The target is an ester cyclase from Halobacteria.

Target sequence: MAQASTDTEQLLSEYANMWNEREYAKIPDLVSESFVIYDPAAPGGVARGRDGLEQFMRGIVSGFPDFHVTVLDTLSSEDKVMYEGRLSMTHEGEFDGIPPTGKKVELRYMGIIEIADGKVQQHRVYFNQLEALEQLGLTED

Starting nanobody, numbered sequentially along the chain: QLQLVESGGGLVQAGGSMRLSCAASRNILTGDVGWHRQAPGKQRELVAKIEGDETDYADSVKGRFTISRDNTKNTVYLQMNSLKVEDTAVYYCAADHRFLMREYWGQGTQVTVSS

Co-folded model of the target and the binder:
Amino acid sequence: MAQASTDTEQLLSEYANMWNEREYAKIPDLVSESFVIYDPAAPGGVARGRDGLEQFMRGIVSGFPDFHVTVLDTLSSEDKVMYEGRLSMTHEGEFDGIPPTGKKVELRYMGIIEIADGKVQQHRVYFNQLEALEQLGLTED
Amino acid sequence: QLQLVESGGGLVQAGGSMRLSCAASRNILTGDVGWHRQAPGKQRELVAKIEGDETDYADSVKGRFTISRDNTKNTVYLQMNSLKVEDTAVYYCAADHRFLMREYWGQGTQVTVSS
Repeated sequence: MAQASTDTEQLLSEYANMWNEREYAKIPDLVSESFVIYDPAAPGGVARGRDGLEQFMRGIVSGFPDFHVTVLDTLSSEDKVMYEGRLSMTHEGEFDGIPPTGKKVELRYMGIIEIADGKVQQHRVYFNQLEALEQLGLTED
Repeated sequence: QLQLVESGGGLVQAGGSMRLSCAASRNILTGDVGWHRQAPGKQRELVAKIEGDETDYADSVKGRFTISRDNTKNTVYLQMNSLKVEDTAVYYCAADHRFLMREYWGQGTQVTVSS
């Protein structure tokens, strides 16, 4: 039972807390310079680098000021953590060109972080996009 | 509501250059954006595409056309050099809003290349 599994789960916890507490100053401590996040909520589906991550986080928080994620379960190895999470947020600001709907979103979702040299190097996010749009009232028809 | 507006088209001599602009009233051009064209009697075809930092071009325009983006102006451009009569078409800007899973189109701008 490797020290790396304990360390990688701790890194996920700190990374999630950075999102929840808007701790942008921790970005260089937690993610690599070559960091990439693949997320359907990102414009173009991807954000790159530390600056790209901060810009993406600020965009999310601007649209959803109460954005909060809870890690529900994990499966980890030496250099990656797969997780199930729950997202809770309310659409109270403009997000990605979309005017606020005032609607709440609560979703279960999955993700994975890949770790190199003690920092998150890649983050991939998977969620039911139609479910999110339905909760926001943004499906067509 | 969300509208894309193309501009910059017109008449140009073969061998000339022209720059098209695609503007949006909201910040929706930071994702996937493409230029398409439709010549009389032909199907609409993708000419150039920008996805994040990557660009792609139809073979017929490679080396002559360049797509670029200015996020500070909510605008995407198509620089067209070494124009040929075969480039005559209505040019359309299209944006895929990845989160909304929707495609937005402009009304088109005419480009006419005379010999």

All structures and outcomes here are computed rather than measured, with the effect of each change judged by how a structure prediction model scores the interface.

The first design makes the change E51L in the binder's CDR2, where the glutamate has no steady contact with the target. It ranks higher than the start and becomes the running best. L51 rests against target G44, and binder R98 gains a contact with target P40. A glycine in a loop offers no charged partner for glutamate, so a nonpolar side chain probably suits that surface better.

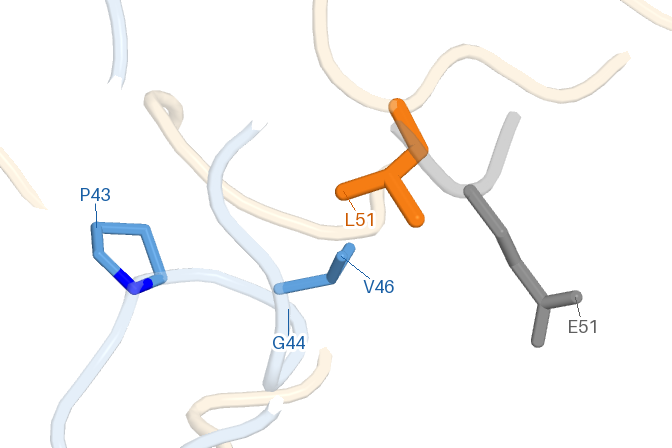
E51L beside target P43, G44 and V46, with the old side chain in gray, the new one in orange and target residues in blue. The close-ups each come from a single predicted structure, whose polar contacts are dashed; a bond that most other predictions lack is treated as absent in the text.

The next design tries H97F in CDR3. The histidine hydrogen-bonds to the side chain and backbone of target D96 and lies against D96 and I98. Predicted binding is much weaker, and the running best keeps H97. The model cannot place this variant reliably. Phenylalanine cannot form those hydrogen bonds, and it seems that nothing in this design makes up for them.

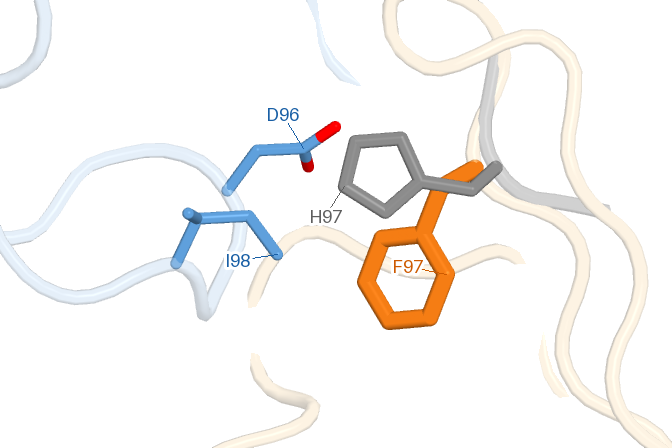
H97F with target D96 and I98.

G31Y, L51R and L100R are tested together. G31, in CDR1, only grazes target P43 and G44, while L51 touches target G44 and L100, in CDR3, sits against target I98 and L138. The design ranks far lower and is dropped. No dependable complex emerges. Putting charges in place of nonpolar contacts could be costly, as could adding a ring at position 31, but the effects cannot be separated.

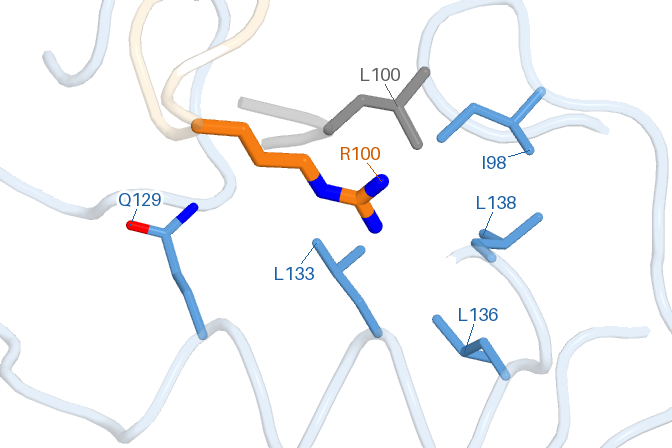
L100R laid onto the earlier design's pose, with target I98, Q129, L133, L136 and L138.

Another design pairs G31H, at the edge of target P43 and G44, with F99Y in CDR3. F99 nestles among target A41, F95, I98, F127, L133 and L136, and its backbone hydrogen-bonds to target Q129. The pair is predicted to diminish binding sharply and is not kept. The binder's placement is uncertain. A tyrosine hydroxyl may be hard to bury in this hydrophobic pocket, although the histidine could also be responsible.

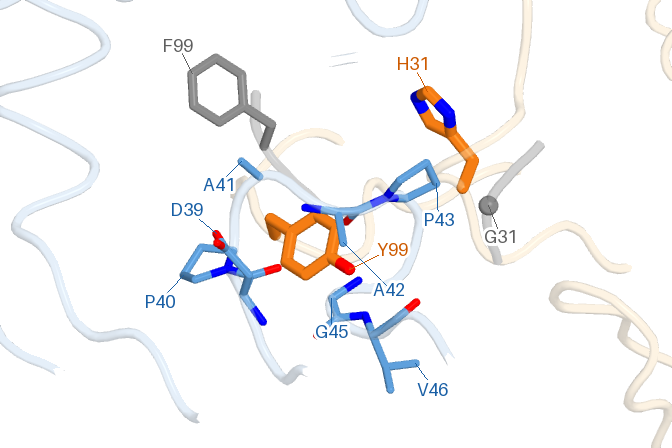
F99Y and G31H laid onto the earlier design's pose, with target D39, P40, A41, A42, P43, G45 and V46.

Next come R26V, G31F and M101Q. R26, in CDR1, lies along target G97 and P99, G31 skirts target P43 and G44, and M101, in CDR3, touches target Q129. This design is far inferior by the score, so the running best stands. There is no trustworthy structure to inspect. Valine may lack the reach of arginine, or phenylalanine may crowd the target loop, but no single change can be blamed.

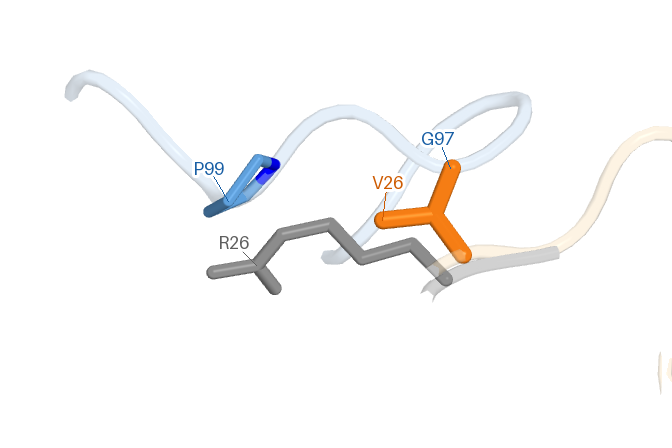
R26V laid onto the earlier design's pose, with target G97 and P99.

R26I and L100G alter the residues that touch target G97 and P99, and target I98 and L138, respectively. Predicted binding is far weaker, and neither change is retained. The model settles on no clear arrangement. Glycine removes a hydrophobic side chain and may loosen CDR3, while the shorter residue at position 26 may add to the loss.

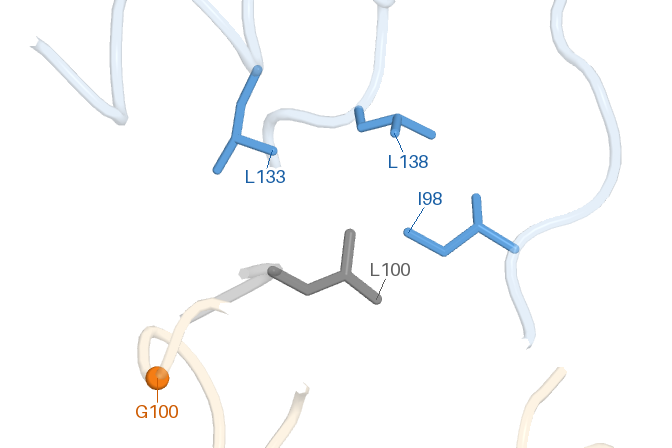
L100G laid onto the earlier design's pose, with target I98, L133 and L138.

F99M, on its own, replaces the ring that occupies the target's hydrophobic pocket. It ranks far below the running best and is discarded. Methionine still reaches target A41, F127 and L133, but loses F95, I98 and L136, along with the backbone hydrogen bond to Q129. Being nonpolar is apparently not enough here: a slender, flexible chain covers less of the pocket than a broad ring.

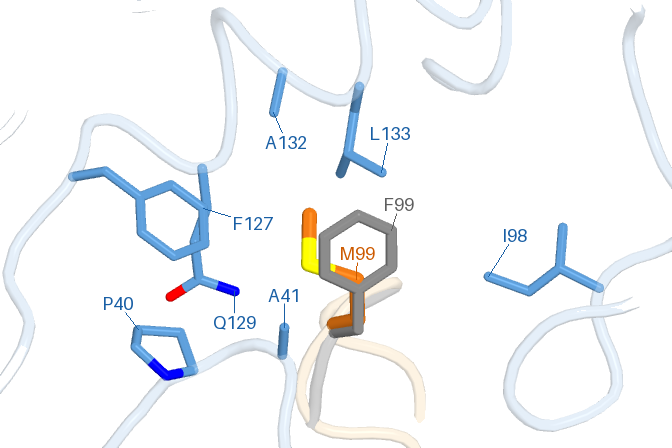
F99M with target P40, A41, I98, F127, Q129, A132 and L133.

The following design combines G31S, near target P43 and G44, with R98Y in CDR3. R98 lies against target P40, G44 and G45 and hydrogen-bonds to target Q129 through both backbone and side chain. The design ranks lower and is set aside. Y98 preserves the packing and the backbone bond but loses the side-chain bond. S31 has no steady contact, and binder T30 now touches target D96. The missing hydrogen bond may explain the decline, though serine could contribute.

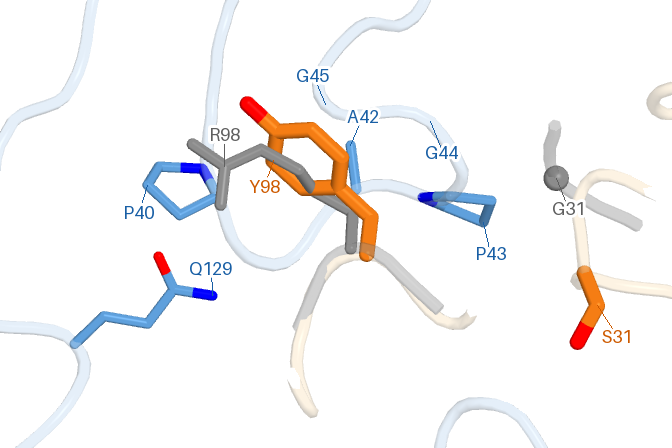
R98Y and G31S with target P40, A42, P43, G44, G45 and Q129.

G31K changes only the glycine that brushes target P43 and G44. It is predicted to diminish binding greatly, and the glycine stays. With no reliable complex, the cause is uncertain: lysine's size or charge may be unwelcome, or CDR1 may need a small residue to hold its shape. Since a change here can be so damaging alone, position 31 may also account for the earlier losses involving tyrosine, histidine and phenylalanine at this site.

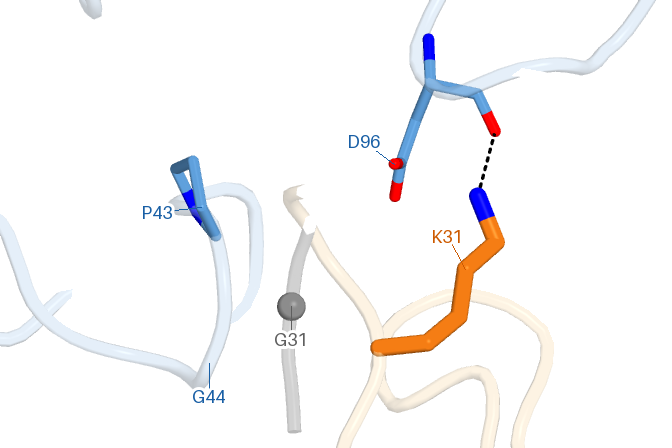
G31K with target P43, G44 and D96.

F99I puts a branched aliphatic side chain in place of the ring surrounded by target F95, F127, L133 and their neighbors. Predicted binding is much weaker, so F99 remains. The model finds no convincing way to seat the binder. Together with the methionine result, this suggests that the pocket depends on the size and flat shape of phenylalanine.

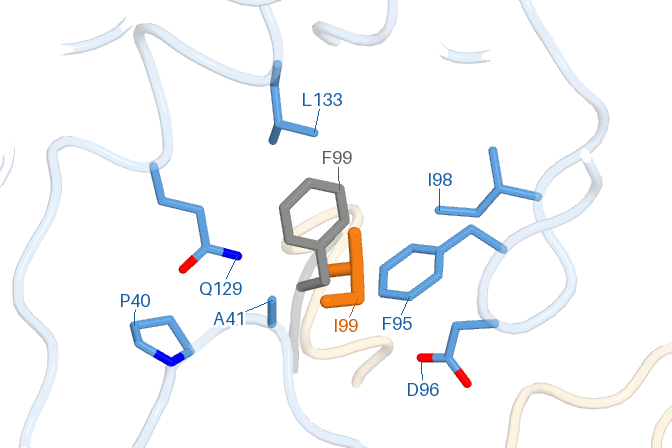
F99I with target P40, A41, F95, D96, I98, Q129 and L133.

G31N, again beside target P43 and G44, is tried with R102W in CDR3. R102 lies against target E140, forms a salt bridge with it, and hydrogen-bonds to the backbone of target L138. The design is far inferior by the score and is not carried forward. Its contacts cannot be read with confidence. Tryptophan cannot supply the salt bridge, but position 31 is sensitive enough that the cost of losing R102 remains unresolved.

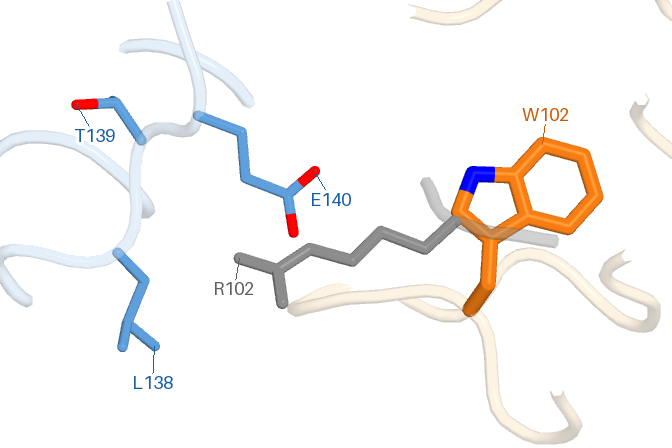
R102W with target L138, T139 and E140.

The next design joins G52L in CDR2 with H97F. G52 has no steady target contact, while H97 hydrogen-bonds to target D96 and touches D96 and I98. The pair is predicted to boost binding, and both changes join E51L in the running best. L52 meets target P43, as binder T30 and L51 now do, and F97 rests on target D96 without the hydrogen bonds. Binder R26 gains a hydrogen bond to the backbone of target G97 and leaves P99. Binder F99 loses target I98, and binder L100 loses target L138.

H97F alone ranks far lower, so G52L is what turns that result around, plausibly by adding a hold on target P43 that makes the bonds to D96 dispensable. G52L is not tested alone, which leaves open whether F97 helps or is merely tolerated.

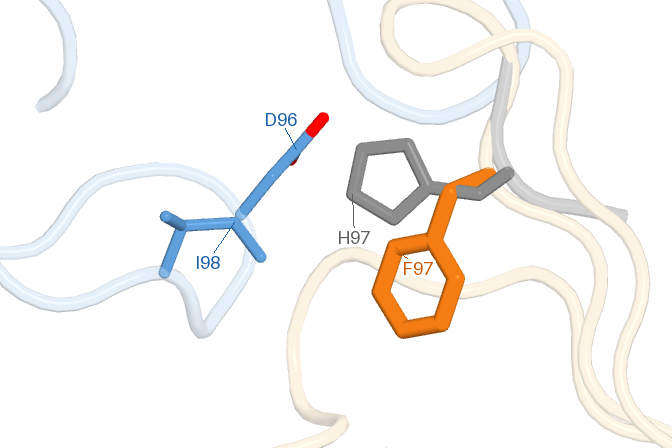
H97F in the design that also carries G52L, with target D96 and I98.

L29G, G31A and R98N follow. In the running best, neither CDR1 residue contacts the target steadily, while R98 touches target P40 and G44 and bonds through its backbone to target Q129. The design ranks higher, and all three changes enter the running best. N98 hydrogen-bonds to the backbone of target P40, lies against G44 and G45, and keeps the Q129 bond. Binder F99 gains a backbone-to-backbone hydrogen bond with target P40, and binder L51 regains target G44.

The short amide may let CDR3 sit closer to the target loop. G29 and A31 make no steady contact, but they could reshape CDR1, so the gain cannot be assigned to N98 alone.

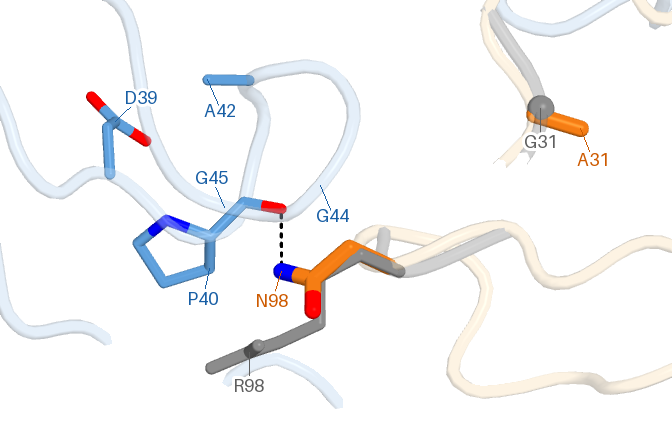
R98N and G31A with target D39, P40, A42, G44 and G45.

L51F enlarges the CDR2 residue that now lies across target P43 and G44. Predicted binding is far weaker, and the leucine is retained. F51 touches the same target residues, but binder L52 loses target P43, N98 loses target G45, and F99 loses its backbone bond with target P40. The ring probably holds the target loop away from these other binder residues, whereas leucine fits alongside them.

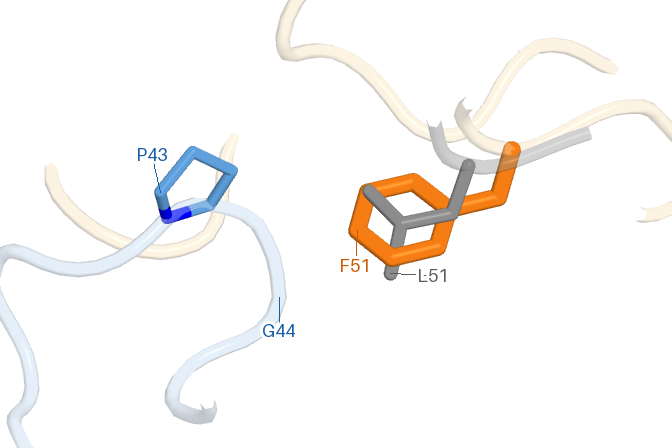
L51F with target P43 and G44.

D32E lengthens an acidic CDR1 residue that has no steady contact with the target. The design ranks about level with the running best, which keeps D32. E32 also finds no steady partner. Binder R26 gains packing against target G97, while binder N27 loses a hydrogen bond to target E94. These shifts may offset each other or simply matter little.

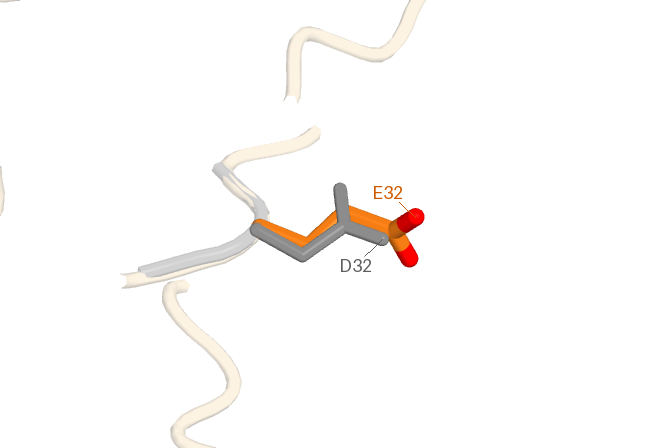
D32E, with no target residue close enough to be drawn.

The best design overall carries L29G, G31A, E51L, G52L, H97F and R98N. It ranks far higher than the start, and its interface is predicted with confidence.

Final sequence: QLQLVESGGGLVQAGGSMRLSCAASRNIGTADVGWHRQAPGKQRELVAKILLDETDYADSVKGRFTISRDNTKNTVYLQMNSLKVEDTAVYYCAADFNFLMREYWGQGTQVTVSS

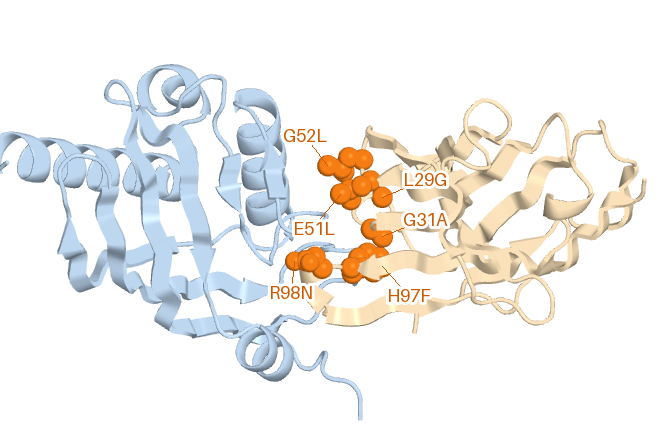
The whole final complex, with the target in pale blue, the binder in pale orange and side chains that differ from the start as orange spheres.

The predictions favor a binder anchored by phenylalanine at position 99, seated among target P40, A41, F95, F127, A132, L133 and L136, with its backbone bonded to P40 and Q129. Beside it, the best design uses a short polar residue, N98, to bond to the backbone of target P40. Leucines at binder positions 51 and 52 cover the target loop at P43 and G44, where moderate nonpolar bulk appears to fit. At position 97, histidine bonded to target D96 is favored while position 52 is glycine, and phenylalanine is accommodated once L52 is present.

Around this core, the best design keeps nonpolar L100 against target D96 and I98, M101 against target Q129 and L133, and positively charged R102 paired with target E140. In CDR1, R26 touches target P99, while N27 and T30 hydrogen-bond to target E94 and D96, respectively. None of these binder residues is changed alone, so their individual importance is less certain.

The predictions argue against methionine or isoleucine at binder position 99, phenylalanine at 51 and lysine at 31. With weaker evidence from combined changes, they also disfavor other large residues at 31, tyrosine at 99, and arginine or glycine at 100. Glycine or alanine is the best-supported choice at 31, even though that position hardly meets the target.